Redesigning a minibinder against an HAD-IA family hydrolase

The target is an HAD-IA family hydrolase from Actinomycetota: MEIHQVPSTSGPVHDQVRGVVFDYGGVLTTPVGESIRAWIARDAIDPQSFSRTIKSWLSRDAPRGTPIHRLELGEIDGETFNGLLAERLVHEDGSSVAAEGLLEKVFSGVRPDPEMIALVEQVSGSGVQVALLSNSWGNGGYHWELVDRLFAHVVISGRVGVRKPEPEAYGLILDSMGLAPSEVVFVDDAEPNVEGARRVGMHTVHHLTAVGTRAALGALIPALSTSTPQESR

The starting binder is a helical protein of 86 residues: MTEKEKLLEAFDDYVERRKEYAAKNDYEYNEEYMNDLRSLLEEFDSFDEFMDAKEDAESDPDKASEEELFLFRALSKLLFKLIFDI

Backbone model:
Amino acid sequence: MEIHQVPSTSGPVHDQVRGVVFDYGGVLTTPVGESIRAWIARDAIDPQSFSRTIKSWLSRDAPRGTPIHRLELGEIDGETFNGLLAERLVHEDGSSVAAEGLLEKVFSGVRPDPEMIALVEQVSGSGVQVALLSNSWGNGGYHWELVDRLFAHVVISGRVGVRKPEPEAYGLILDSMGLAPSEVVFVDDAEPNVEGARRVGMHTVHHLTAVGTRAALGALIPALSTSTPQESR
Amino acid sequence: MTEKEKLLEAFDDYVERRKEYAAKNDYEYNEEYMNDLRSLLEEFDSFDEFMDAKEDAESDPDKASEEELFLFRALSKLLFKLIFDI
């Protein structure tokens, strides 16, 4: 016997959530910003030159077609991007920054987040599909053996030529999973990407910490929360 | 505006967006947690002062409880995003 769901009484009451899509950088990894800060200090990069560059290329109001945008879409490669970035940077003493290996240095402090990896494994073990949707900055920063172990469904922006928050990016991962948007929770730490997922009809979690994300998924996925949740508000 | 005032304004704007996310996704907004982050942010006059304090707390396990370290780490991640407007 099928129990009738009353749509007008609760927004997210769904017959079931059957999938979770995770971002990579800053969600399954340690914060990318900490790696950047460590690299700036280690290599004596002028922080102002970096800040101006990132604000012009990546902020919410940055135009399309910036070097970061083009890198994320696979329109330029990492070597080309390194050259463009190096042109915008100086060391604290004013000397020129070398382009070779620059992205590798920037991401050198990024490591897997074991609490988030355990959460992905827990979600998968409960019978819910898990997938990865990532805006890439070249090939650095990914732990590919880990990604291949955790996910059967992976969309990387630089490989497919579309990026979050464009609706097509979410469509690709949903099609790969064979799920409707309303059956999937999207987990990302970038507000524009979370809003993009919401607009295409996915459930969303704006990730800040593993504890918070675990609680939010427990509320959205009954299979995860068979016992009394810790969250109480 | 001072750097502190800019950071607090950006934080308060973020709090409003987070309330909207919680309401739109039908789960509860954790006000106590956000208030704890704000109170921590208010202790510092700049991002650099905050990060110095975080590094000090991380360097000595007797200087900060695990709860305090959790707040430092969460706020550090958030402040990076707020400074770059991402």
């Amino acid at each position: 016997m099928e129990i009738h769901q009353v749509p007008s009484t609760s927004g997210p009451v769904h017959d079931q959530v059957r999938g979770v899509v995770f971002d990579y950088g800053g969600v399954l990894t340690t914060p990318v910003g900490e790696s950047i800060r460590a690299w700036i200090a280690r290599d004596a990069i002028d922080p102002q030159s970096f800040s101006r560059t990132i604000k012009s290329w990546l902020s919410r109001d940055a135009p399309r077609g910036t070097p970061i945008h083009r890198l994320e879409l696979g329109e330029i490669d990492g070597e080309t991007f390194n050259g463009l970035l190096a042109e915008r940077l100086v060391h604290e003493d004013g000397s020129s920054v070398a382009a070779e290996g620059l992205l590798e240095k920037v991401f050198s402090g990024v490591r897997p987040d074991p609490e988030m990896i355990a959460l992905v494994e827990q979600v998968s073990g409960s019978g819910v599909q898990v997938a990865l949707l990532s805006n890439s900055w070249g090939n650095g920063g990914y732990h590919w053996e880990l990604v291949d172990r955790l996910f059967a469904h992976v969309v990387i922006s630089g490989r497919v030529g579309v990026r979050k928050p464009e609706p097509e990016a979410y469509g690709l991962i949903l099609d790969s999973m064979g799920l409707a948007p309303s059956e999937v929770v999207f987990v990302d730490d970038a507000e524009p990407n979370v809003e993009g997922a919401r607009r295409v009809g996915m459930h969303t979690v704006h990730h800040l910490t593993a504890v918070g994300t675990r609680a939010a998924l427990g509320a959205l996925i009954p299979a995860l929360s068979t016992s009394t949740p810790q969250e109480s508000r | 505006m001072t750097e502190k005032e800019k950071l607090l304004e950006a934080f308060d704007d973020y709090v409003e967006r987070r309330k909207e996310y919680a309401a739109k996704n039908d789960y509860e907004y954790n006000e106590e947690y956000m208030n704890d982050l704000r109170s921590l942010l208010e202790e510092f006059d700049s991002f650099d002062e905050f990060m110095d304090a975080k590094e000090d707390a991380e360097s000595d396990p007797d200087k900060a409880s695990e709860e305090e370290l959790f707040l430092f780490r969460a706020l550090s991640k958030l402040l990076f995003k707020l400074i770059f407007d991402i």

The binder's first helix lies against target Glu191, Arg198 and the strand carrying Thr204 and His206. Its third helix faces target Glu34 and Arg37. Its fourth helix and tail run past target Asp189, Pro31 and Ile36 toward Ile54, Leu58 and Arg60. All structures and binding effects here come from computation rather than experiment. Each trial is compared with the parent, the best design so far.

1. Tyr27Phe and Ile83Tyr are made together. Loop residue Tyr27 grazes target Thr204 and Val205, while Ile83, in helix 4, just reaches target Lys55. The variant is predicted to bind worse, and both changes are dropped. It cannot be placed reliably on the target, so the contacts offer no explanation, and neither change can be blamed alone.

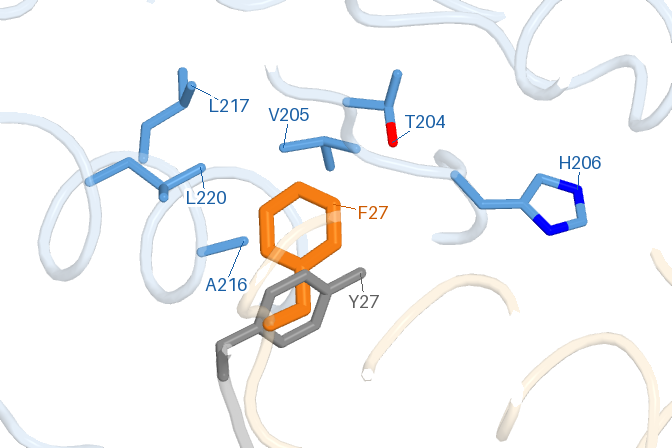
Tyr27Phe is overlaid on the parent's pose near target Thr204, Val205 and Ala216, with the old side chain gray, the new one orange and target residues blue. Only one of the repeated predictions is pictured each time, with dashes for its possible hydrogen bonds; the text goes by what most predictions agree on, which may be fewer bonds.

2. Lys81Tyr replaces a helix 4 lysine that rests against target Asp189. Predicted binding is greatly improved, and this becomes the parent. The tyrosine hydrogen-bonds to target Asp189 and lies against both it and Ala190, suggesting that a rigid ring with a hydroxyl suits this loop better than a flexible charged chain. The binder also shifts: its Tyr14 gains a hydrogen bond to target His206, while its Arg18 and Asn25 lose theirs to that strand.

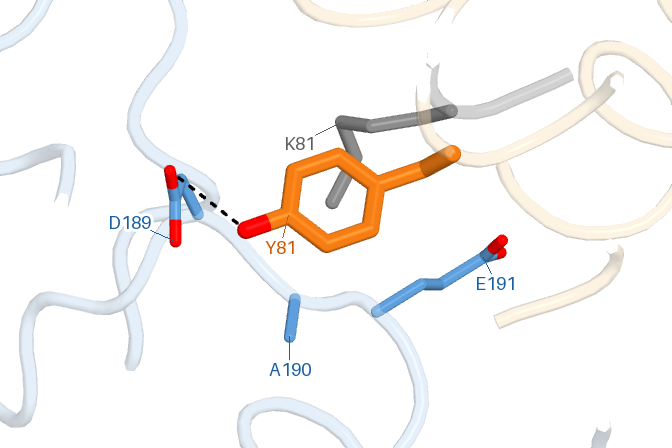
Lys81Tyr is shown with target Asp189, Ala190 and Glu191.

3. Phe80Trp enlarges a helix 4 ring that sits against target Gly33 and Ile36. The change is expected to enhance affinity and is kept. Tryptophan retains both contacts and reaches target Phe50, while binder Phe84 settles against target Lys55. The larger ring probably covers this hydrophobic patch more fully.

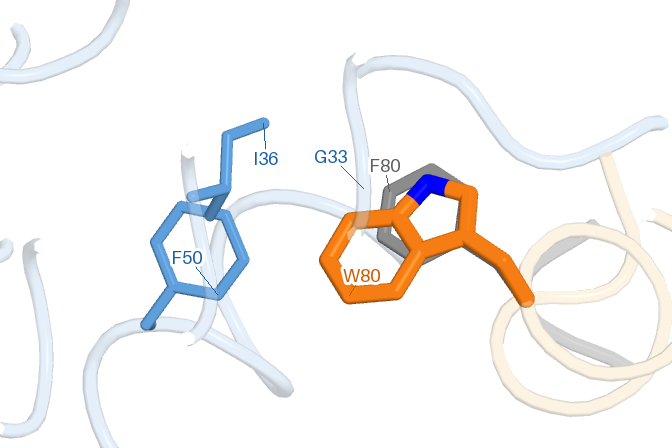
Phe80Trp is shown with target Gly33, Ile36 and Phe50.

4. Glu55Phe replaces a helix 3 glutamate that forms a salt bridge with target Arg37. This is predicted to weaken binding sharply, and the parent stands. Phenylalanine finds no lasting partner, the binder moves, and its Asp48 also loses a salt bridge to target Arg37. The acid at position 55 may help hold the helix in place.

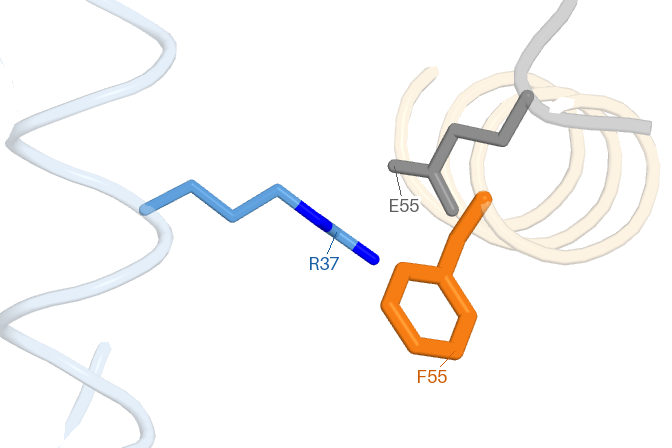
Glu55Phe is shown with target Arg37.

5. Ile86Thr alters the binder's last residue, which leans on target Leu58 and hydrogen-bonds through its backbone to target Arg60. The variant is predicted to bind far worse and is discarded. No dependable model of the complex emerges, but the smaller, more polar threonine is plausibly a poor partner for leucine.

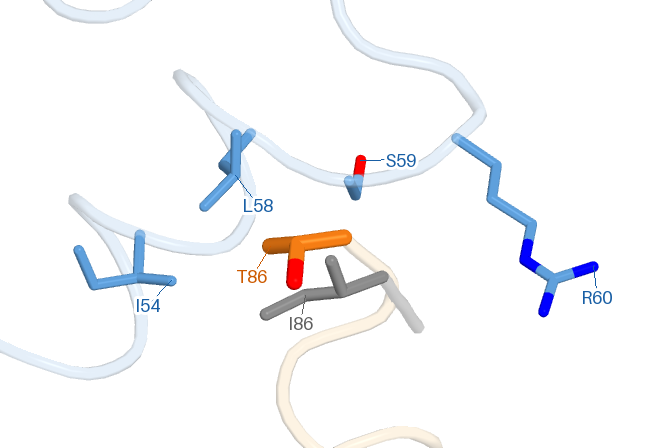
Ile86Thr is overlaid on the parent's pose near target Ile54, Leu58 and Arg60.

6. Asp85Glu lengthens a tail residue that lies against target Arg60, shares a backbone hydrogen bond with it, and sits near the like charge of target Asp61. Predicted binding is greatly reduced, so aspartate stays. The variant's placement is uncertain. Since charge is conserved, the extra methylene may disturb the tail's fit or bring the acid closer to target Asp61.

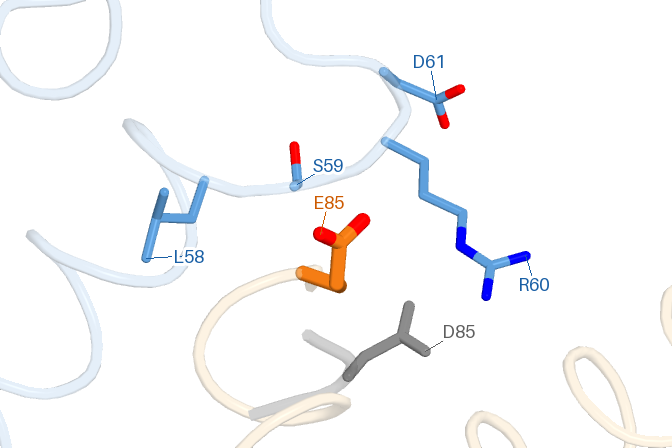
Asp85Glu is shown with target Leu58, Ser59, Arg60 and Asp61.

7. Asn25Tyr puts a ring on helix 1, where the parent's asparagine only brushes target Arg198. The change is expected to reduce affinity and is not kept. Tyrosine does pack against that arginine, but binder Phe84 loses contact with target Lys55. A local gain may thus be outweighed by a poorer fit elsewhere.

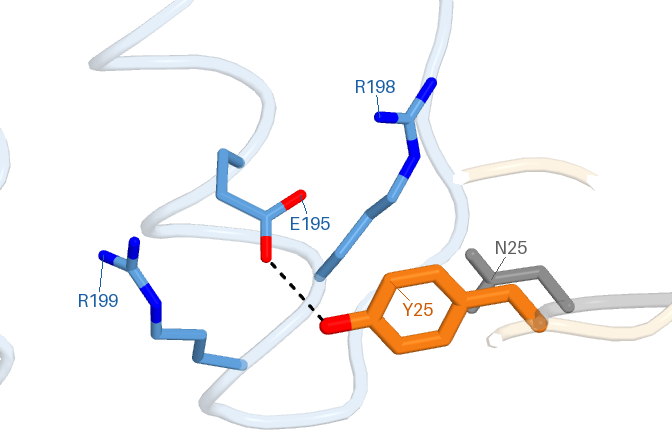
Asn25Tyr is shown with target Glu195, Arg198 and Arg199.

8. Tyr14Arg replaces a helix 1 tyrosine that lies against target Glu191 and His206 and hydrogen-bonds to the histidine. The variant is predicted to bind much worse, and tyrosine is retained. The new contacts cannot be assigned with confidence. Although arginine could in principle pair with the glutamate, it apparently cannot substitute for the ring and its hydroxyl.

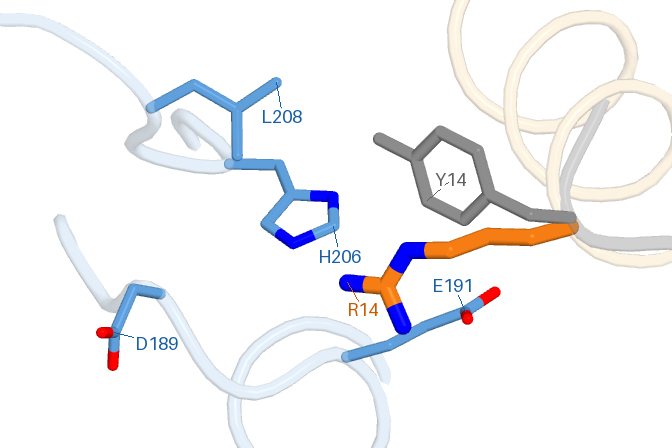
Tyr14Arg is shown with target Asp189, Glu191, His206 and Leu208.

9. Asp48Tyr and Arg73Lys come together. Asp48, in helix 3, forms a salt bridge with target Arg37, and Arg73, in helix 4, skims target Leu208 and Thr209. The pair is predicted to weaken binding greatly and is dropped. Tyr48 rests on the target arginine without pairing its charge, while Lys73 remains marginal. The lost salt bridge is a plausible cause, though neither change is tested alone.

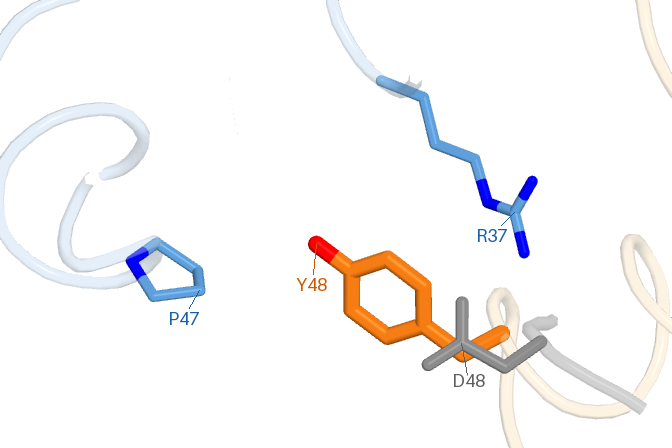
Asp48Tyr is shown with target Arg37 and Pro47.

10. Lys24Glu and Lys54Arg alter two helices at once. Lys24, in helix 1, has no stable target contact, while Lys54, in helix 3, forms a salt bridge with target Glu34. Predicted binding is improved, and both changes enter the parent. Glu24 packs against target Arg198 and forms a salt bridge with it, and Arg54 keeps the existing bridge. The binder shifts, letting its Arg18 hydrogen-bond to the backbone of target His206 and its Tyr21 to target Glu191. The new charge pair probably helps, but the gain belongs to the two changes jointly.

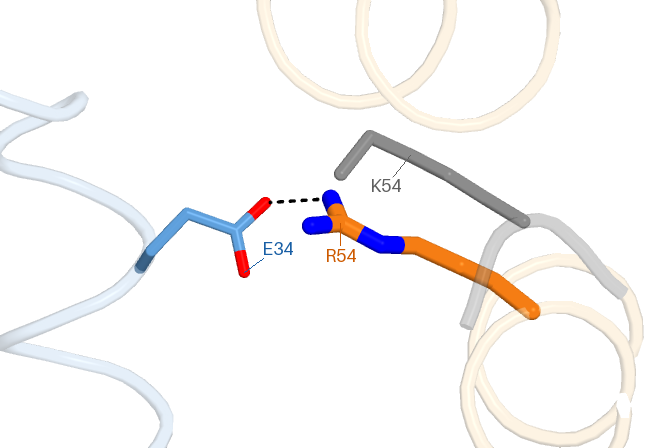
Lys54Arg is shown with target Glu34.

11. Lys77Asp reverses a charge in helix 4. The lysine packs against target Pro31 and Asp189, forms a salt bridge with the latter, and hydrogen-bonds to target His207 and the backbone of Gly26. The change is expected to reduce affinity severely, so lysine stays. No trustworthy pose results. Aspartate is probably too short to reach these partners and would be repelled by target Asp189.

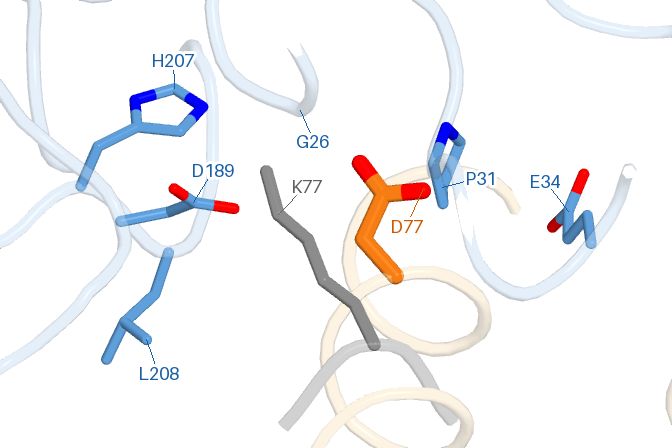
Lys77Asp is shown with target Gly26, Pro31, Asp189 and His207.

12. Glu24Asn puts a shorter, neutral residue in place of the helix 1 glutamate paired with target Arg198. The variant is predicted to bind worse and is set aside. Asparagine makes no persistent contact, and the binder shifts, losing the hydrogen bonds gained in trial 10. Neither lysine nor asparagine engages the target steadily here, which supports a role for the negative charge.

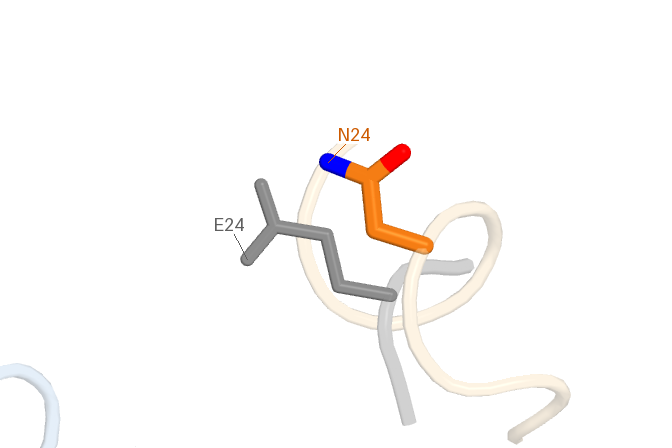
Glu24Asn is shown with the parent overlaid on the new pose and no target residue near enough to draw.

13. Arg18Gln and Asn25Glu both lie in helix 1. Arg18 hydrogen-bonds to the backbone of target His206 and touches target Leu208, while Asn25 now hydrogen-bonds to the backbone and side chain of target Thr204. Predicted binding is reduced, and neither change is kept. The binder moves, leaving Gln18 only glancing contact with target Glu191 and His206, and Glu25 with target Arg198, Met202 and His203. Losing the bonds to the strand is a likely cause, though each change's share is unknown.

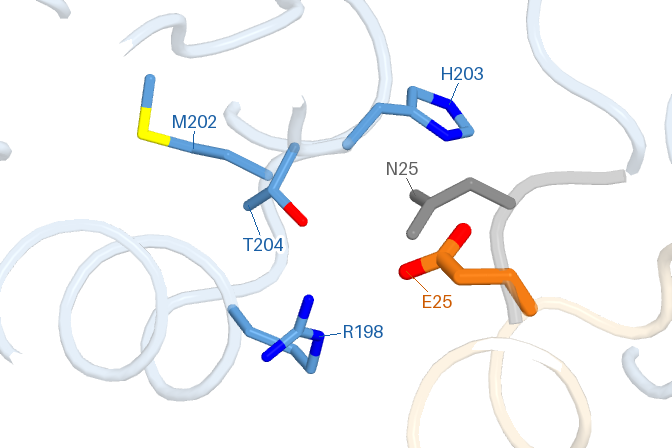
Asn25Glu is shown with target Arg198, Met202, His203 and Thr204.

14. Phe47Leu shrinks a helix 3 residue that hardly reaches target Arg37. This is predicted to weaken binding greatly, and the parent stands. Leucine has no consistent target contact, and binder Phe84 loses touch with target Lys55. These differences do not explain so large an effect, although the ring may support the binder's own fold.

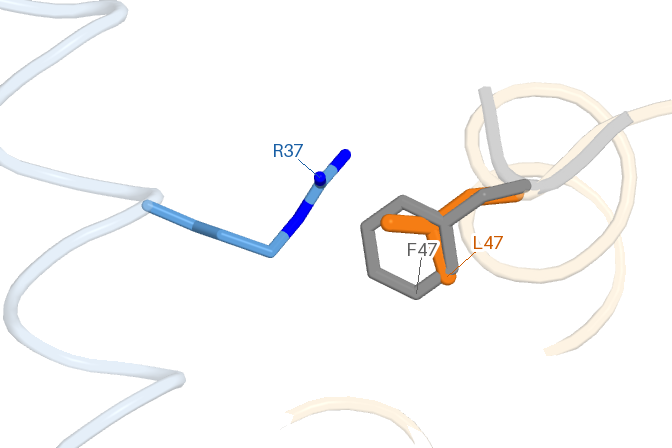
Phe47Leu is shown with target Arg37.

15. Asn25Ser shortens the helix 1 side chain that hydrogen-bonds to target Thr204. The change is expected to reduce affinity and is dropped. Serine makes no lasting contact, and binder Arg18 and Tyr21 lose their hydrogen bonds to target His206 and Glu191. Taken with the tyrosine and glutamate variants, this suggests that asparagine's length and amide group suit the position.

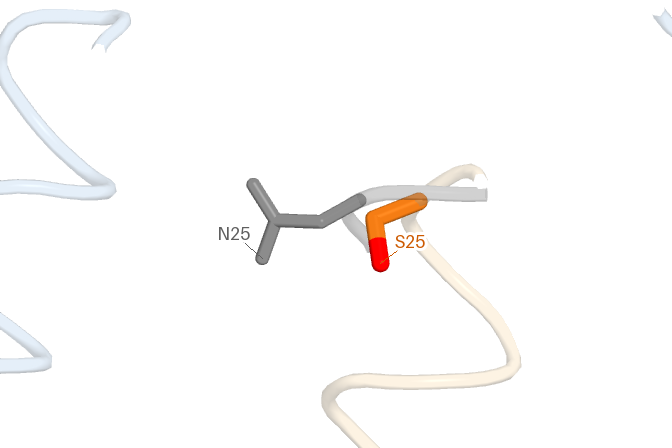
Asn25Ser is shown with the parent overlaid on the new pose and no target residue within drawing range.

The best design comes from trial 10 and carries Lys24Glu, Lys54Arg, Phe80Trp and Lys81Tyr. It has a confidently modelled interface and is predicted to bind far better than the starting binder.

Its sequence is: MTEKEKLLEAFDDYVERRKEYAAENDYEYNEEYMNDLRSLLEEFDSFDEFMDAREDAESDPDKASEEELFLFRALSKLLWYLIFDI

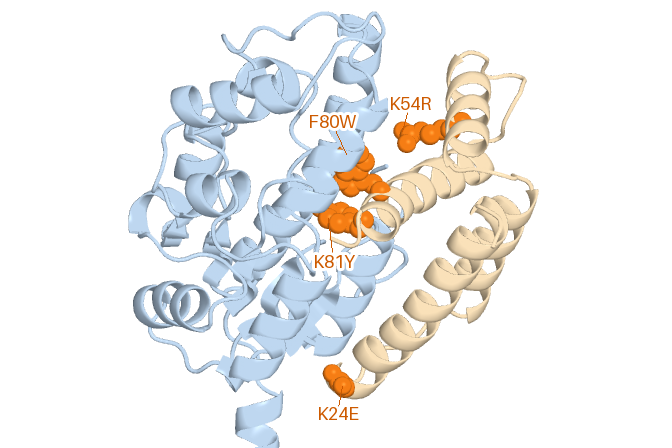
The final complex is shown with the target pale blue, the binder pale orange and side chains that differ from the start as orange spheres.

Against this target, the predictions favor large aromatic residues on helix 4: tryptophan at 80 for the target's Gly33, Ile36 and Phe50 patch, and tyrosine at 81 for its Asp189 and Ala190. Beside them, they favor keeping lysine at 77 to pair with target Asp189. In the tail, they prefer the short aspartate at 85 by target Arg60 and the hydrophobic isoleucine at 86 on target Leu58.

On helix 1, they favor tyrosine at 14 against target Glu191 and His206, glutamate at 24 opposite target Arg198, and asparagine at 25 for target Thr204, probably along with arginine at 18. On helix 3, they favor glutamate at 55 facing target Arg37 and phenylalanine at 47, and the best design keeps a positive charge at 54 for target Glu34. They argue against trading salt-bridging acids for rings, reversing the charge at 77, shortening the side chains that reach the target's strand, or assuming that a chemically similar replacement is harmless.